# Changing a nanobody against an archaeal CBS domain-containing protein

The surface covered by the starting nanobody was a patch of helices and loops on an archaeal CBS domain-containing protein, where aspartates and glutamates lay among a few nonpolar side chains. Every structure and outcome described here was computed, and no affinity was measured.

Target sequence: MSGMTLAREMMTAPVVTLEEDMTLREATVTMARRKVSGAPVMDREGRLVGVLSESDILEEAMRKVGHEVGCRSLSFLALPYERIVRNEEVCRRFSEVGDVKVGDIMNDEVIAINGDDEAEKALETMVRFEVNRLPVIDDDGRLIGIISRQDIMWSLCRTLQAGCEKPSVMWR

Starting nanobody: QVQLVESGGGLVRTGGSLRLSCAASGSIRGLGKVKWYRQAPGLQREWIATIYRSGSTSYASSVEGRFTGSRENEETVYLYLNNLEPEDTAVYYCEVRRSRTKESYWGQGTQVTVSS

Residues are numbered sequentially along each chain, without an antibody numbering scheme. In the starting model, the binder's K33, R97 and K102 formed salt bridges with an acidic target helix carrying D56, E59 and E60. The binder's CDR2 lay against the target's G103 to I105, and CDR3 reached the loop from N107 to E109.

A script chose the changes. Each candidate was made from, and compared with, the best design so far, called the baseline.

## S to R at position 54 and T to V at position 57

These CDR2 changes, when placed in the baseline, left predicted binding about where it was. The binder's S54 had hydrogen-bonded to the target's D104, whereas R54 formed salt bridges with D104, E20 and D21 and lay against G103. Position 57 made no steady contact either way. The binder's S99 lost its hydrogen bond to the target's N107, which may have offset the new charge pairs. Neither change was kept.

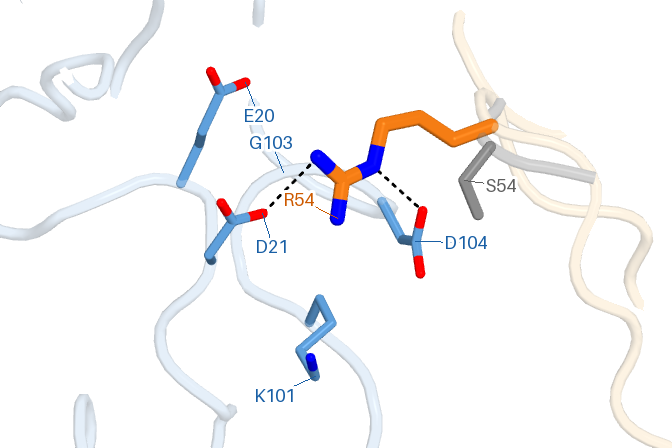
S to R at binder position 54, with the old side chain gray, the new one orange, and target residues E20, D21, K101, G103 and D104 blue. Only one of the repeated predictions is pictured each time, with dashes for its possible hydrogen bonds; the text counts only contacts that most of the models share.

## S to G at position 54

The outcome of S to G at position 54 was a large predicted loss of binding. Glycine removed the hydroxyl that had bonded to the target's D104 and probably loosened CDR2. The candidate could not be placed reliably on the target, so S54 stayed.

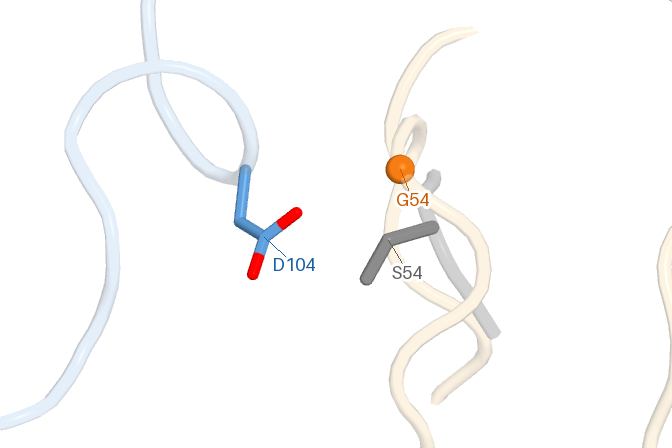
S to G at binder position 54, beside target D104.

## S to H at position 54

With S to H at position 54, predicted affinity sank far below the baseline, and no dependable pose emerged. Bulk alone was an unlikely cause, since arginine had been tolerated. Perhaps the ring could neither copy serine's close hydrogen bond to the target's D104 nor reach the acids as arginine had.

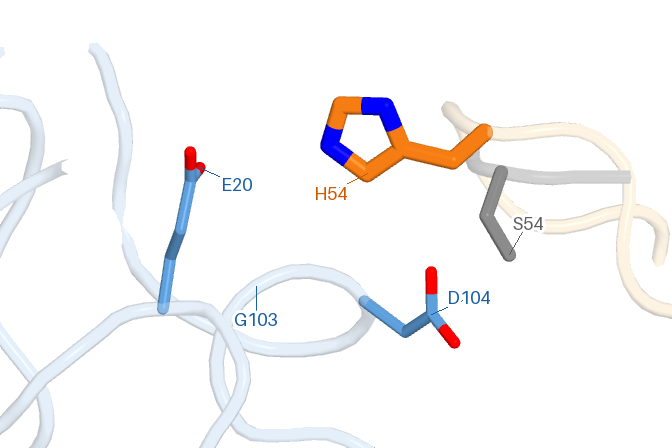
S to H at binder position 54, with target E20, G103 and D104.

## Y to F at position 52 and K to Y at position 102

Together, these changes shifted modelled binding very unfavorably. In CDR2, Y52 had hydrogen-bonded to the target's E60 while resting against V100, D104 and I105. In CDR3, K102 had paired with the target's D56 and E59. The candidate lacked both the hydroxyl at 52 and the charge at 102, and its pose was uncertain. Either loss could have been responsible.

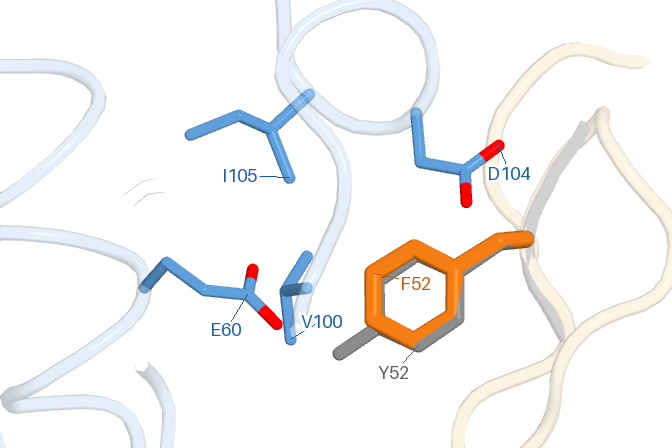
Y to F at binder position 52, with the variant laid onto the earlier pose beside target E60, V100, D104 and I105.

## S to D at position 58

The outcome of S to D at position 58, in CDR2, was a predicted loss of binding. The serine had no steady contact and the candidate had no reliable pose, so contacts did not explain the result. Adding negative charge opposite an acidic surface was one possible cause.

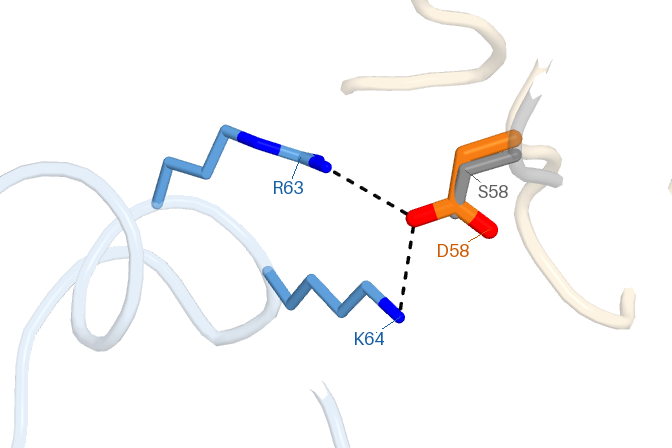
S to D at binder position 58, with target R63 and K64.

## Y to D at position 52

For Y to D at position 52, computed affinity fell far below the baseline. Aspartate removed the ring that had covered the target's V100 and I105, and would have put a carboxylate near E60 and D104. Lost packing and repulsion plausibly combined, though no trustworthy pose was available to confirm this.

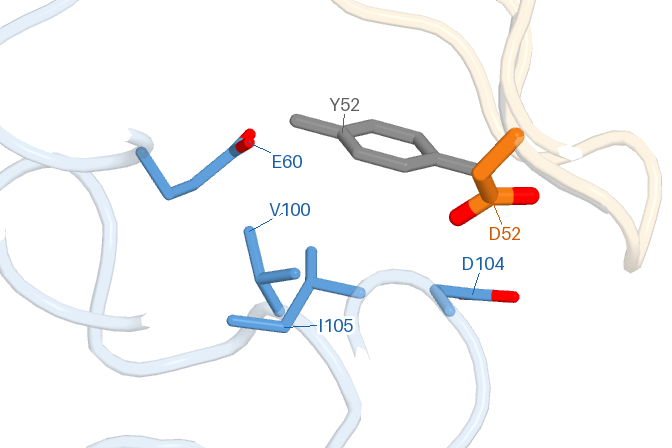
Y to D at binder position 52, with the variant laid onto the earlier pose beside target E60, V100, D104 and I105.

## S to K at position 56

Placing S to K at position 56 in the baseline shifted predicted binding unfavorably. This CDR2 serine had only grazed the target's D104, and the lysine candidate found no settled pose. The contacts offered no explanation, but extra positive charge was evidently not enough.

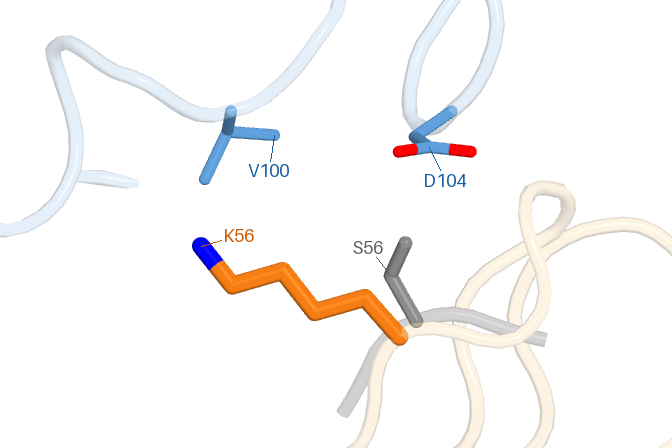
S to K at binder position 56, with target V100 and D104.

## R to D at position 29 and Y to R at position 52

The outcome of this pair was a large predicted gain in binding. Position 29, in CDR1, made no steady contact before or after. The binder's R52 left tyrosine's site near the target's E60, formed salt bridges with D21 and D104, and lay against G103.

The whole pose shifted. The binder's K33 gave up the target's E60 to rest on D104 and hydrogen-bond with the M106 backbone and D108. The binder's framework W47 left the target's K64, and its R53 lost a bond to the G103 backbone. Arginine's ability to bridge carboxylates probably favored this arrangement, although neither change was tested alone. Both entered the baseline.

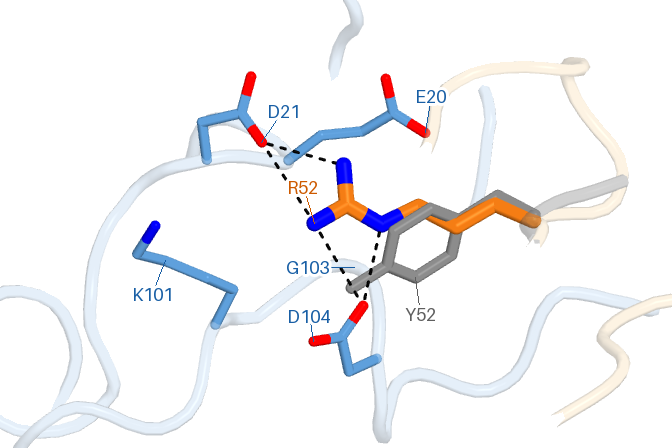
Y to R at binder position 52, with the old binder laid onto the new pose beside target E20, D21, K101, G103 and D104.

## K to N at position 102

With K to N at position 102, predicted affinity dropped below the new baseline. The lysine had still paired with the target's D56 and E59, whereas the shorter, neutral asparagine only brushed E59. The binder's S99 also lost backbone-mediated bonds to the target's D108 and E109, suggesting that K102 helped hold CDR3 in place.

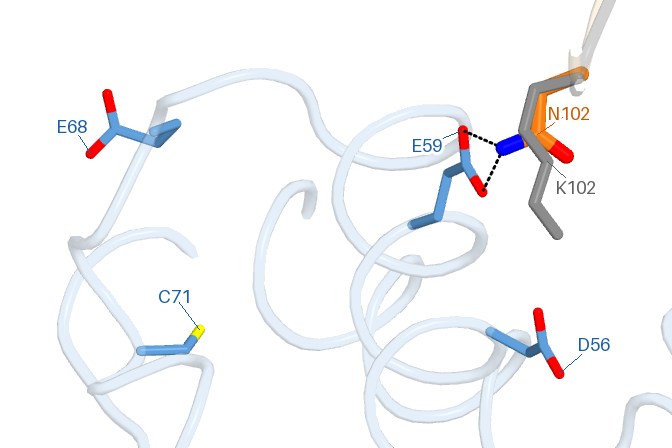
K to N at binder position 102, with target D56, E59, E68 and C71.

## S to E at position 56 and R to H at position 100

These changes moved computed binding sharply for the worse and left the pose unresolved. In the shifted baseline, the binder's S56 hydrogen-bonded to the target's E20, which a glutamate would probably repel. The binder's R100, in CDR3, only skimmed the target's E109 and F129, but its replacement could also have contributed.

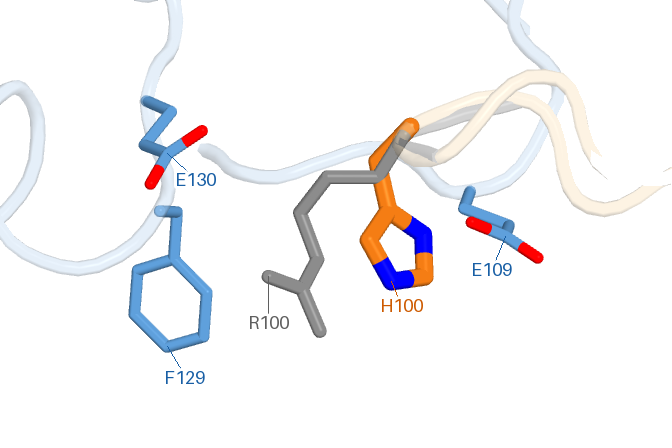
R to H at binder position 100, with target E109, F129 and E130.

## T to S at position 50 and S to P at position 54

The outcome of these CDR2 changes was a predicted loss of binding. The binder's T50 had packed against the target's D104, and S50 hydrogen-bonded to it instead. Proline, lacking a hydrogen-bond donor, lost the bond that S54 now made to the target's E20.

The binder's R53 gained a salt bridge to E20 but lost its bond to the target's D108 backbone, while the binder's K33 and K35 lost bonds to D108 and D104, respectively. The rearrangement apparently cost more than it returned.

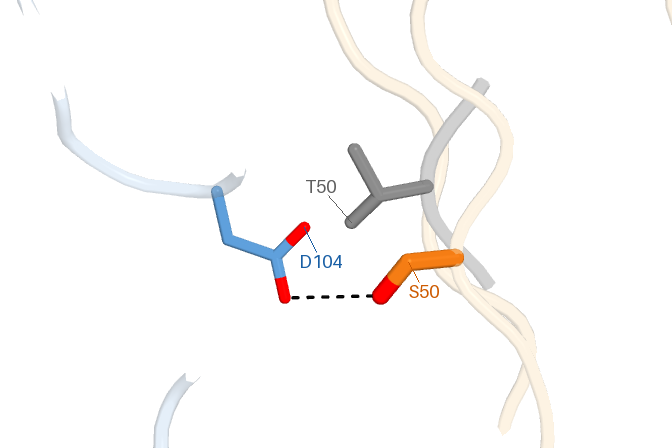
T to S at binder position 50, beside target D104.

## R to H at position 52 and R to K at position 100

This candidate's modelled affinity sank far below the baseline, with no credible pose. Histidine is shorter than arginine and mostly neutral, so it probably could not bridge the target's D21 and D104. The change at the lightly engaged position 100 preserved charge and seemed the less likely cause, though it was not isolated.

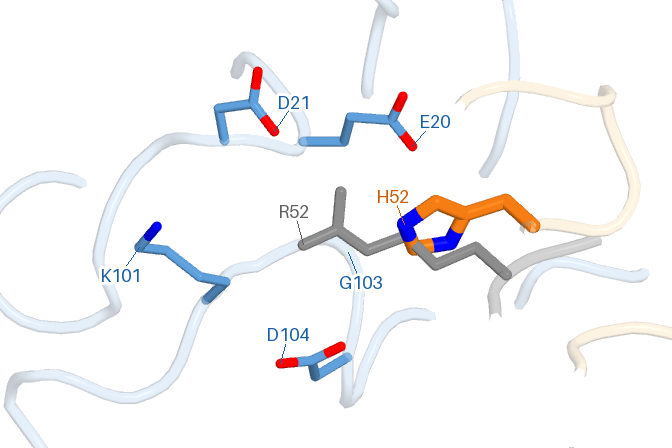
R to H at binder position 52, with target E20, D21, K101, G103 and D104.

## R to K at position 52 and S to D at position 99

Placed in the baseline, this pair shifted predicted binding very unfavorably, and the pose became uncertain. Lysine kept the charge at 52 but lacked arginine's broad, flat hydrogen-bonding group. The binder's S99, in CDR3, had bonded along the target's N107 to E109, where aspartate would face the acids D108 and E109. Either change could have accounted for the loss.

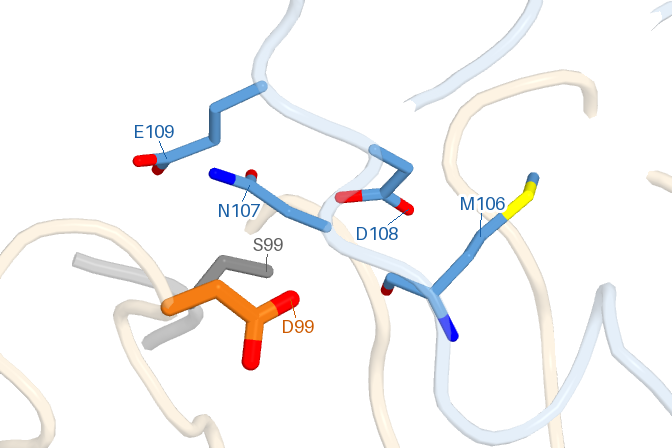
S to D at binder position 99, with target M106, N107, D108 and E109.

## R to Y at position 53 and S to R at position 58

The outcome of these CDR2 changes was a large computed loss of binding. The binder's R53 had held the target's D108 through a salt bridge and a backbone hydrogen bond, and S58 now bonded to the target's D104. Tyrosine removed a matching charge, and arginine may have crowded D104. Without a reliable pose, both explanations remained tentative.

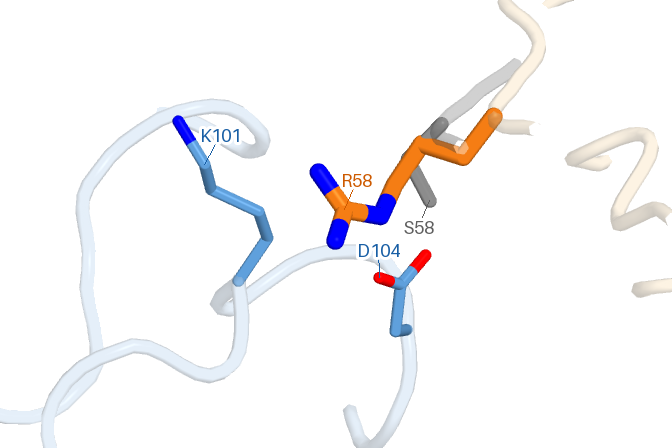
S to R at binder position 58, with target K101 and D104.

## S to R at position 56

With S to R at position 56, predicted affinity fell far below the baseline. Arginine replaced serine's hydrogen bond to the target's E20 with salt bridges to E20 and D21, but also pressed against the target's positive R44. The binder's S54 lost its bond to E20, and its S99 lost bonds to the target's D108. Repulsion and displaced neighbors seemingly outweighed the new pairs. Every replacement tried at 56 had been longer and charged, suggesting a preference for a small neutral residue.

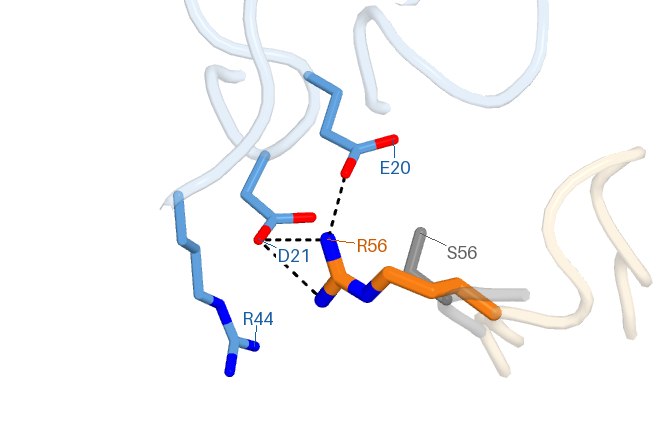
S to R at binder position 56, with target E20, D21 and R44.

## K to R at position 33

This CDR1 change, when placed in the baseline, shifted predicted binding favorably. The lysine had rested on the target's D104 and bonded to D108 and the M106 backbone. Arginine hydrogen-bonded to the backbone of G103, D104 and M106, extended the packing to I105, and formed a salt bridge with D108. The binder's S99 also gained a bond to the M106 backbone.

Because charge was unchanged, the gain probably came from arginine's longer reach and additional donors, well suited to exposed backbone carbonyls. R33 was carried forward.

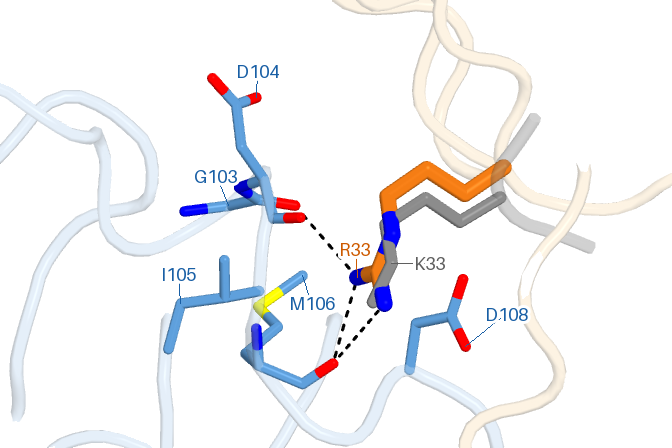
K to R at binder position 33, with target G103, D104, I105, M106 and D108.

## K to N at position 35 and R to H at position 98

The outcome of this pair was a large predicted loss of binding. The binder's K35, in CDR1, had packed against the target's D104 and bonded to its backbone, despite lying near the target's positive R63. The binder's R98, in CDR3, had only grazed the target's E109.

Neither replacement made steady contact. The binder's R33 and S99 also lost bonds to the target's G103 and E109, respectively. Losing lysine's reach seemed the likelier cause, though the changes were not separated.

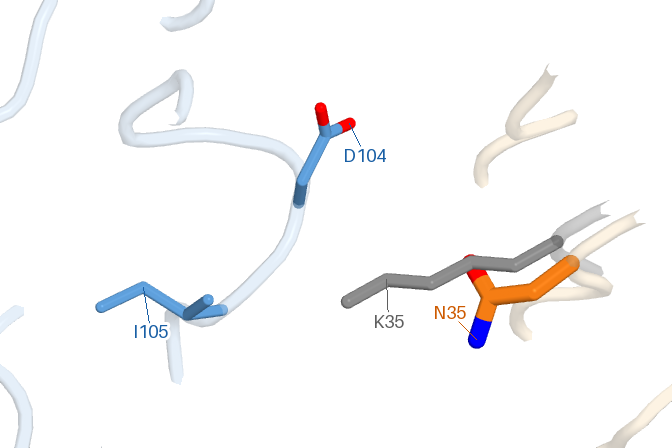
K to N at binder position 35, with target D104 and I105.

## S to R at position 54 and S to Y at position 99

This candidate's predicted affinity rose above the baseline. The binder's S54 had bonded to the target's E20 and touched V49. R54 lost those contacts and sat near the target's positive R47, although the binder's neighboring R53 gained a salt bridge to E109.

The binder's Y99 gave up serine's bonds to the target's D108 and M106 backbone, but kept the bond from its own backbone to E109. Its ring lay against the target's D56, M106 and N107, and its hydroxyl reached D56. These contacts made tyrosine the more plausible contributor, but no candidate isolated it. Both changes were kept.

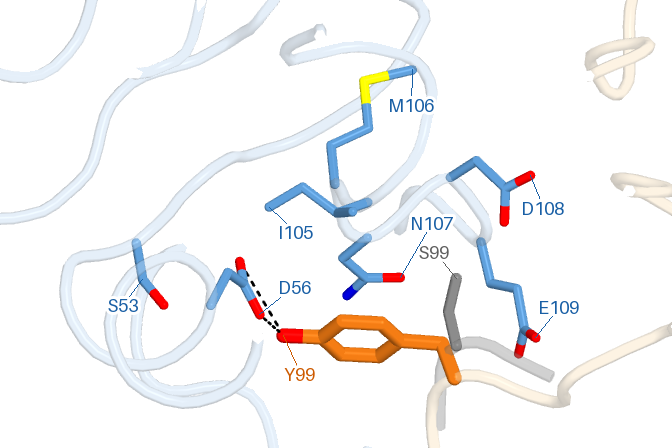
S to Y at binder position 99, with target S53, D56, I105, M106, N107, D108 and E109.

## The resulting design

That candidate was the best overall, with a confidently modelled interface and far better predicted binding than the start. It carried R to D at position 29, K to R at 33, Y to R at 52, S to R at 54 and S to Y at 99.

Final nanobody: QVQLVESGGGLVRTGGSLRLSCAASGSIDGLGRVKWYRQAPGLQREWIATIRRRGSTSYASSVEGRFTGSRENEETVYLYLNNLEPEDTAVYYCEVRRYRTKESYWGQGTQVTVSS

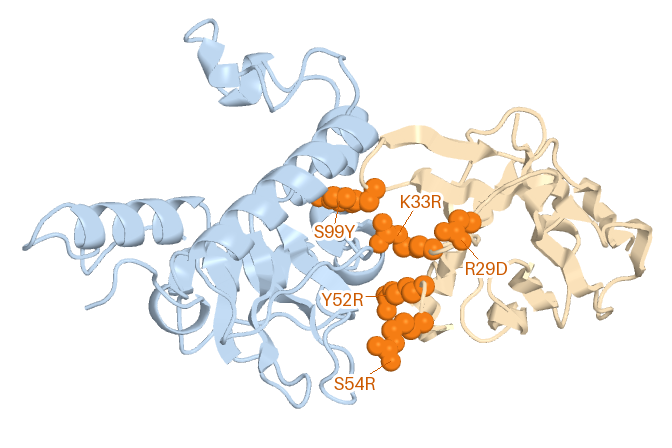
The final complex, with the target pale blue, the binder pale orange, and side chains that differ from the start as orange spheres.

## What the target wants from a binder

The predictions favored long, positive side chains directed at specific acids and backbone carbonyls. The binder's R33 followed the target's G103 to D108 stretch, R52 bridged E20, D21 and D104, and R53 held D108 and E109. Lysines at binder positions 35 and 102 reached the target's D104 backbone and E59, respectively.

Between these charges, the models favored small hydroxyl-bearing residues: binder T50 and S58 at the target's D104, and binder S56 at E20. Tyrosine at binder position 99 appeared to suit the target's D56, M106 and N107. The individual value of the binder's D29 and R54 remained unknown.

The predictions disfavored acids on the binder's contact face, shorter replacements for its engaged arginines and lysines, and long side chains at 56. Positive charge near the target's R44, R47 or R63 called for caution, although the best design tolerated it near R47 and R63. Added charge appeared to help only where it fitted without displacing neighboring hydrogen bonds that mattered more.